Researcher: The target is a DUF1488 family protein from Burkholderia: MTKTSWEPAMSQGIEFVRKWDTTGDAVRFRVRVDGQDHDGRISHTALIFVSGQNPQTIDYGKAFSENLQKILEIVDWVIRRGAINPDGFWISERDVRRRP

The starting nanobody, numbered sequentially, is: QVQLVESGGGLVQAGGTLKLSCAASGSIRPIIWSAWYRQAPGKQRELVASIDSDGNTNYADSVKGRFTISKDNAENTLYLRMNSLKPEDTAVYYCKARIYSGRVIRNYWGQGTQVTVSS

Modelled complex:
Amino acid sequence: MTKTSWEPAMSQGIEFVRKWDTTGDAVRFRVRVDGQDHDGRISHTALIFVSGQNPQTIDYGKAFSENLQKILEIVDWVIRRGAINPDGFWISERDVRRRP
Amino acid sequence: QVQLVESGGGLVQAGGTLKLSCAASGSIRPIIWSAWYRQAPGKQRELVASIDSDGNTNYADSVKGRFTISKDNAENTLYLRMNSLKPEDTAVYYCKARIYSGRVIRNYWGQGTQVTVSS
């Protein structure tokens, strides 16, 4: 139970585990949140926005790796708003733009 | 390895002002989110104010308009400016930081600094 409605629910720790499958429309990756693995996807359009790279030449796997800090910040935000679950989670460009 | 050290607490009369500081020791690392908590005797620890990596802030209703959280990324330091202090603000104040390092985000806590507001 969270203590108040404005106090964010927070993990004790978030660890990037690995990424795979950078093709299609997203990069698939795994994080470990308080010892529990969660699979996520970040859309290619979100990676273009996060990285500032040219959509015509971007290497999505490399953009992911080079922007890992920012991606984990977004995962932290997804957790705080309660949007992570056992079936996985999705990060869209809209989520990146809305993140404070 | 990272240590957070609070300073700036003390005894102040009601209506007074204090500025708390929280310095992170060790290598400079990105602070993702940071906050001040407080715990009064016999009470549960409560979140007072927070600031994220983009500078967005949030405050408990009991301190809105009186307290201001801020940070200095170059000095790796978090601040809490407390105006119009009231006896009910008496508590041990703790800083907390979420720090990115080595593909991991972890929480760190300071040891606390006492603030006492006399009537």

Modeller: All structures and binding outcomes here are computed, not measured.

Researcher: The first candidate changes D to W at position 52 in CDR2, plus G to N at 102 and N to H at 107 in CDR3. Predicted binding: up, down or flat?

Modeller: Up, and all three carry forward. D52 hardly reaches the target, whereas the larger W52 rests against its E73 and R99. H107 trades a hydrogen bond to target S11 for bonds to Q12 and D76. Position 102 makes no steady contact either way. The pose also shifts, so credit is hard to assign.

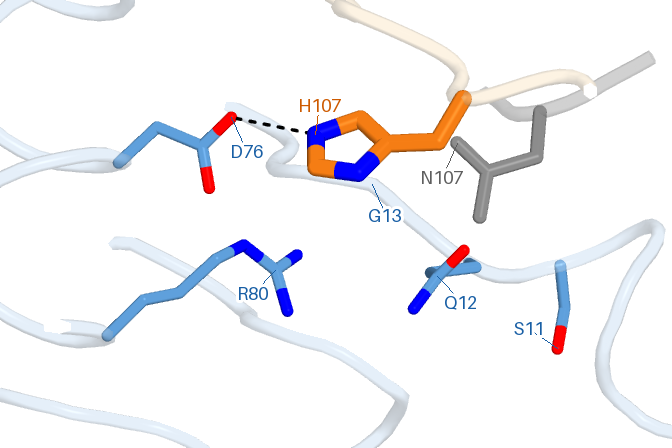
N to H at position 107 near target S11, Q12, D76 and R80, with the old side chain gray, the new orange and the target blue. Only one of the repeated predictions is pictured each time, with dashes for its possible hydrogen bonds; the description keeps to bonds found in a majority of the models.

Researcher: How would binding shift with Y to W at position 100 in CDR3?

Modeller: It would probably hold steady, so Y100 stays. The larger ring adds contact with target L68 and L72 and a hydrogen bond to Q69, perhaps offset by hydrogen bonds lost elsewhere.

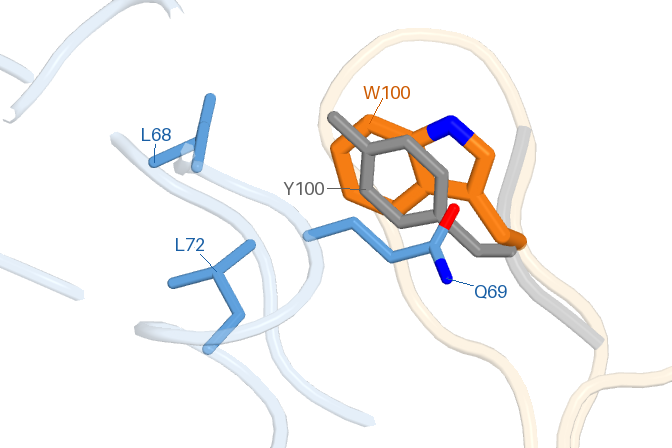
Y to W at position 100, beside target L68, Q69 and L72.

Researcher: Classify the effect of three CDR3 mutations: Y to F at position 100, V to I at 104 and R to T at 106.

Modeller: Predicted binding decreases sharply, so none is kept. All three gain contacts, F100 with target L68 and L72, I104 with Q12 and T106 with M10. However, binder W33 and R98 leave target W77. No single cause stands out.

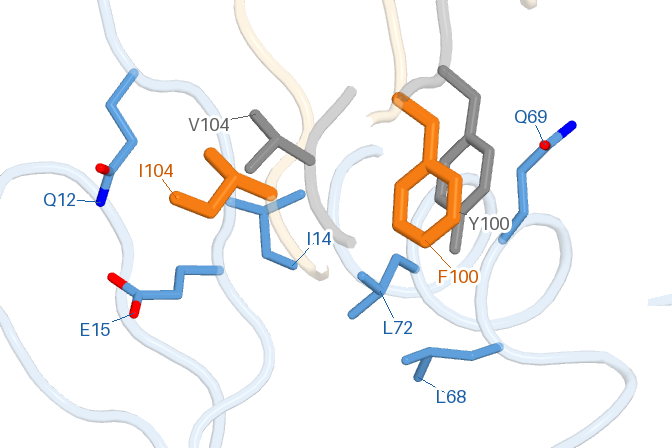
Y to F at position 100 and V to I at 104, near target Q12, E15, L68 and L72.

Researcher: Upgrade or downgrade: P to K at position 30 in CDR1, R to V at 103 in CDR3, and H back to N at 107?

Modeller: A predicted upgrade, and the best design so far. Where proline had no steady contact, positively charged K30 forms a salt bridge with target E73. V103 preserves arginine's backbone bond to target F16. N107 gives up target D76 and R80 but bonds to the S11 and Q12 backbone. The pose shifts again, and the contributions are inseparable.

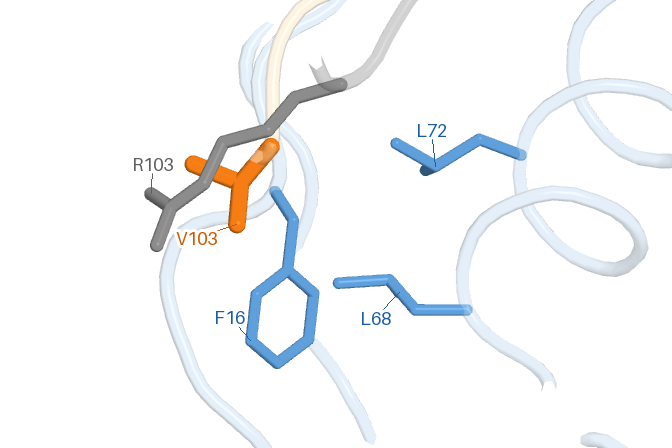
R to V at position 103, beside target F16, L68 and L72.

Researcher: Up, down or flat after R to Q at position 29 in CDR1, W to Y at 52 and Y to D at 100?

Modeller: Far down, with no reliable pose predicted, so all are dropped. R29 is peripheral, but W52 now lies against target P8, M10 and R80, and Y100 against Q69 and L72. Shrinking one ring and replacing the other with a charge may remove too much packing.

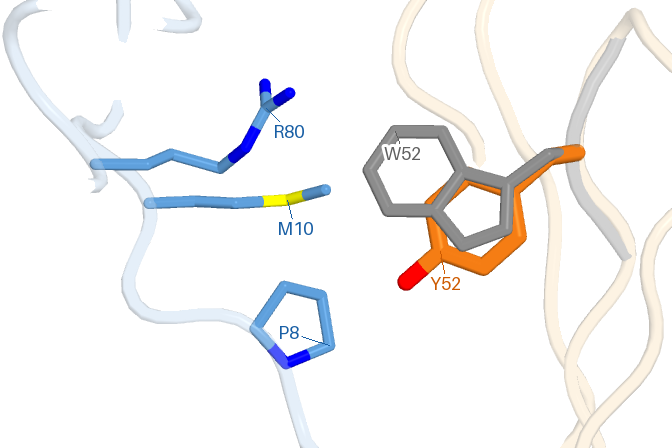
W to Y at position 52, overlaid on the earlier pose near target P8, M10 and R80.

Researcher: What happens with N to Y at position 58 in CDR2, Y to V at 100 and V to M at 104?

Modeller: Binding would likely weaken, so we keep the previous design. Y58 loses most of asparagine's contact with target W6, and the short V100 touches Q69 and E73 but misses L72. M104, like valine, meets target E15. Either loss could matter.

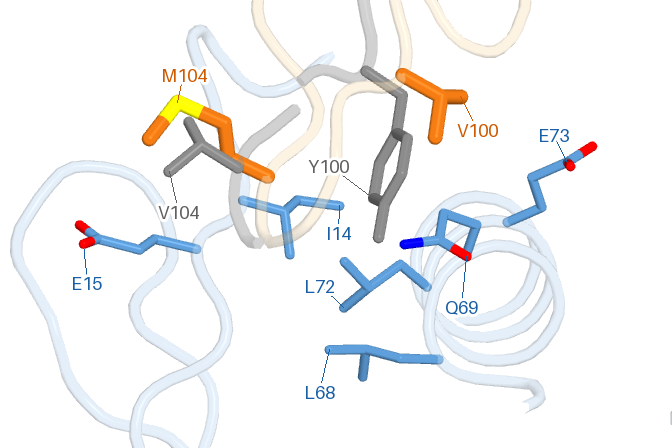
Y to V at position 100 and V to M at 104, near target E15, Q69, L72 and E73.

Researcher: How would you classify Y to D at position 59 in CDR2, Y to D at 100 and I to T at 105 in CDR3?

Modeller: A large predicted decrease, without a dependable pose, and nothing carries forward. Y59 only grazes target W6, but Y100 and I105 both cover target L72. Polar replacements plausibly suit that leucine poorly.

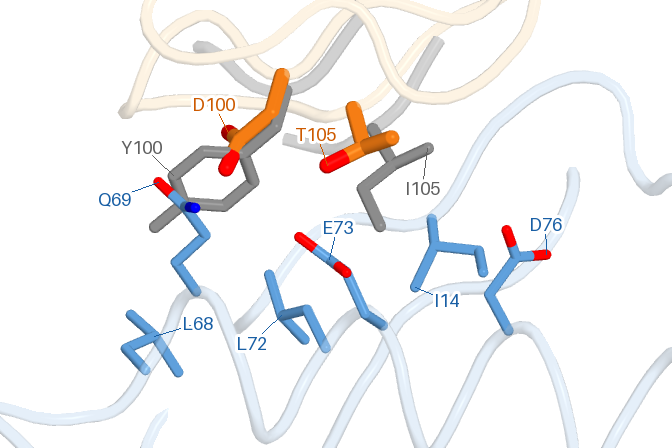
I to T at position 105 and Y to D at 100, overlaid on the earlier pose near target I14, Q69 and L72.

Researcher: Is R to N at position 29, with N to Y at 58 and V to F at 104, an upgrade or a downgrade?

Modeller: A predicted downgrade, so it is set aside. Position 29 stays marginal, Y58 adds a hydrogen bond to target W6, and F104 retains contact with E15. These contacts don't explain the decline.

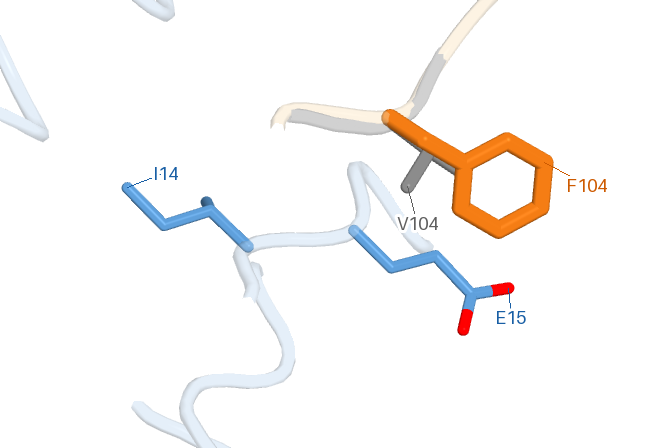
V to F at position 104, beside target I14 and E15.

Researcher: I to L at position 32 in CDR1: up, down or flat?

Modeller: Up in the prediction, and L32 is kept. Isoleucine only brushes target E73, while leucine settles against it. Branching farther from the backbone may give a better fit.

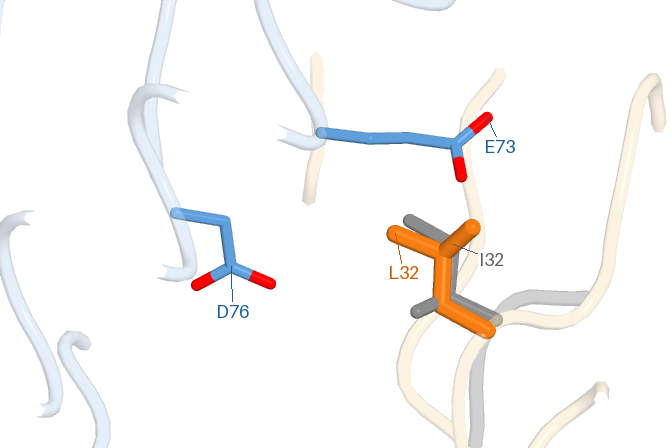
I to L at position 32, near target E73 and D76.

Researcher: How would binding respond to L to K at position 32, N to T at 56 in CDR2 and Y to K at 100?

Modeller: It would likely weaken greatly, and no convincing pose emerges, so all are discarded. N56 has no steady contact to lose. The lysines replace residues that pack against target E73, Q69 and L72, suggesting that positive charge near E73 cannot substitute for fit.

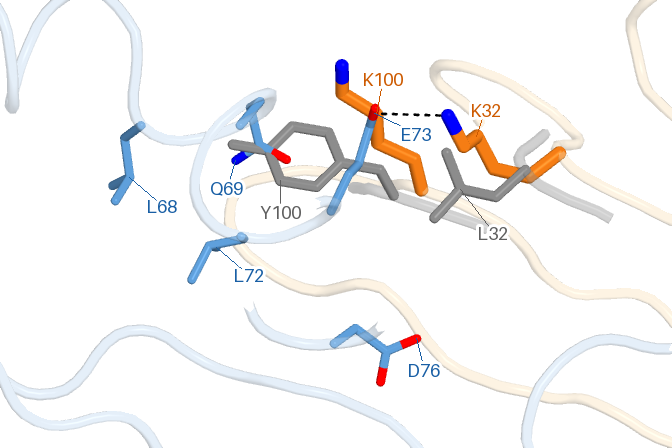
Y to K at position 100 and L to K at 32, overlaid on the earlier pose near target Q69, L72 and E73.

Researcher: Does R to E at position 29 leave binding increased, decreased or unchanged?

Modeller: Increased, by prediction, giving the best design so far. Both residues merely skim target Q69, but the binder's neighbouring K30 gains contact with it. The effect may be indirect, through how the loop sits.

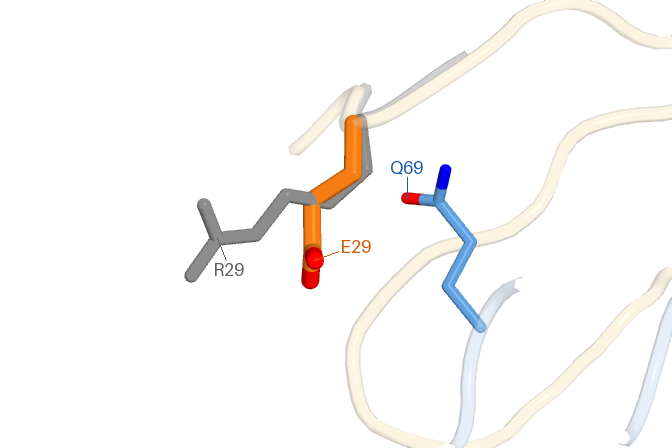
R to E at position 29, near target Q69.

Researcher: Is Y to H at position 100 an upgrade or a downgrade?

Modeller: A large predicted downgrade, so tyrosine remains. Histidine still touches target Q69 and L72, but binder V103 and I105 lose contact with target L68 and I14, and binder R98 sits near the like-charged target R80. The smaller, more polar ring may support the loop less well.

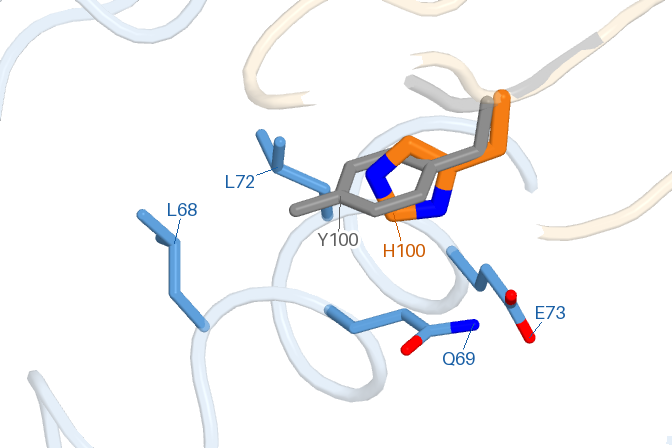
Y to H at position 100, beside target L68, Q69, L72 and E73.

Researcher: Up, down or flat for E to D at position 29, K to Y at 30 and W to D at 52?

Modeller: Predicted binding goes far down, and none is retained. D29 drifts clear of the target. Y30 keeps target Q69 but loses the E73 salt bridge, while D52 abandons tryptophan's contacts with P8, M10 and R80. Both losses could contribute.

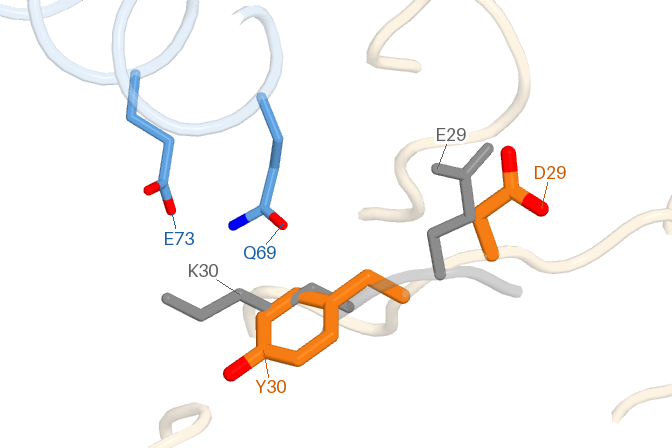
K to Y at position 30 and E to D at 29, near target Q69 and E73.

Researcher: How would binding shift with N to D at position 107?

Modeller: It would likely weaken greatly, so N107 stays. Its bonds to the target's S11 and Q12 backbone disappear, and binder W33 and R98 lose target M10. Aspartate is similar in size but lacks asparagine's side-chain hydrogen-bond donor, which may explain this.

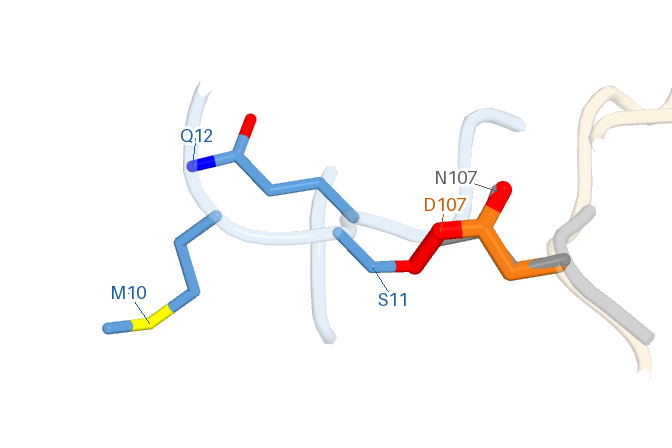
N to D at position 107, beside target M10, S11 and Q12.

Researcher: Classify L to I at position 32, Y to R at 100 and V to F at 104 together.

Modeller: Predicted binding decreases steeply, so these are dropped. R100 gains a salt bridge to target E73 but leaves L72, I32 loosens from E73, and F104 still meets E15. The new charge pair apparently cannot compensate for lost packing.

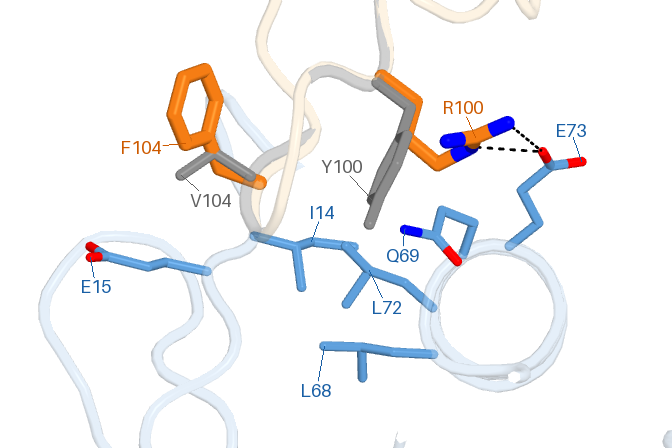
Y to R at position 100 and V to F at 104, near target E15, Q69, L72 and E73.

Researcher: Upgrade or downgrade for R to K at position 98 in CDR3?

Modeller: A major predicted downgrade, so R98 remains. Lysine keeps contact with target M10 but loses the hydrogen bonds to S11 and the salt bridge to D76. Binder K30 also loses target E73. Arginine's broad, forked tip probably bridges partners that lysine's single amine cannot.

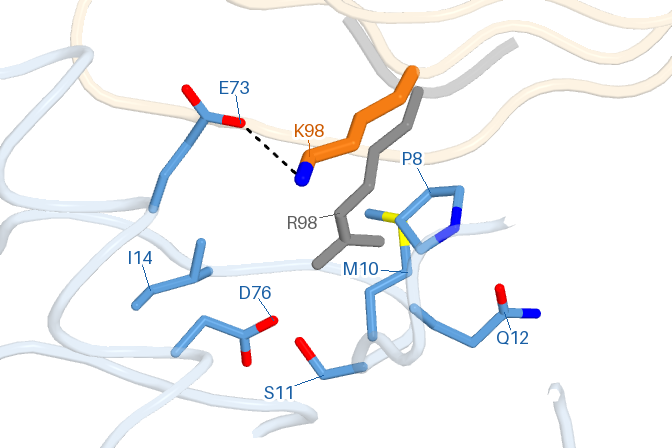
R to K at position 98, near target M10, S11 and D76.

Researcher: Which design is best overall?

Modeller: The one carrying E29, K30, L32, W52, N102 and V103, predicted to bind far better than the start, with a confidently modelled interface: QVQLVESGGGLVQAGGTLKLSCAASGSIEKILWSAWYRQAPGKQRELVASIWSDGNTNYADSVKGRFTISKDNAENTLYLRMNSLKPEDTAVYYCKARIYSNVVIRNYWGQGTQVTVSS

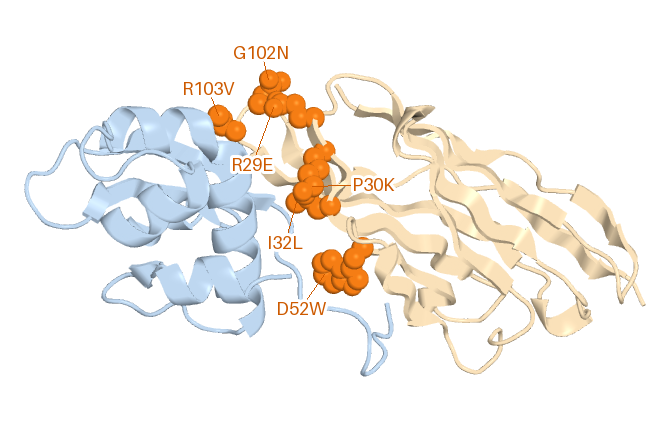
The final complex, with the target pale blue, the binder pale orange and side chains differing from the start as orange spheres.

Researcher: What does this target want from a binder?

Modeller: The predictions favor a CDR3 that bonds to the target backbone at Q12, I14 and F16, through binder positions 107, 105 and 103. They favor arginine at 98 to link target S11 and D76, asparagine at 107, and a large aromatic at 100, where tyrosine and tryptophan fare alike, beside target Q69 and L72. Hydrophobic I105 also covers that leucine.

Outside CDR3, the favored design sets K30 and L32 against target E73, and W33 and W52 over target P8 and M10. Glutamate beats arginine at 29, despite little direct contact.

The clearest mutations to avoid are lysine at 98, histidine at 100 and aspartate at 107. Charged residues at 100 and smaller ones at 52 also fare badly in the predictions, though only ever alongside other mutations.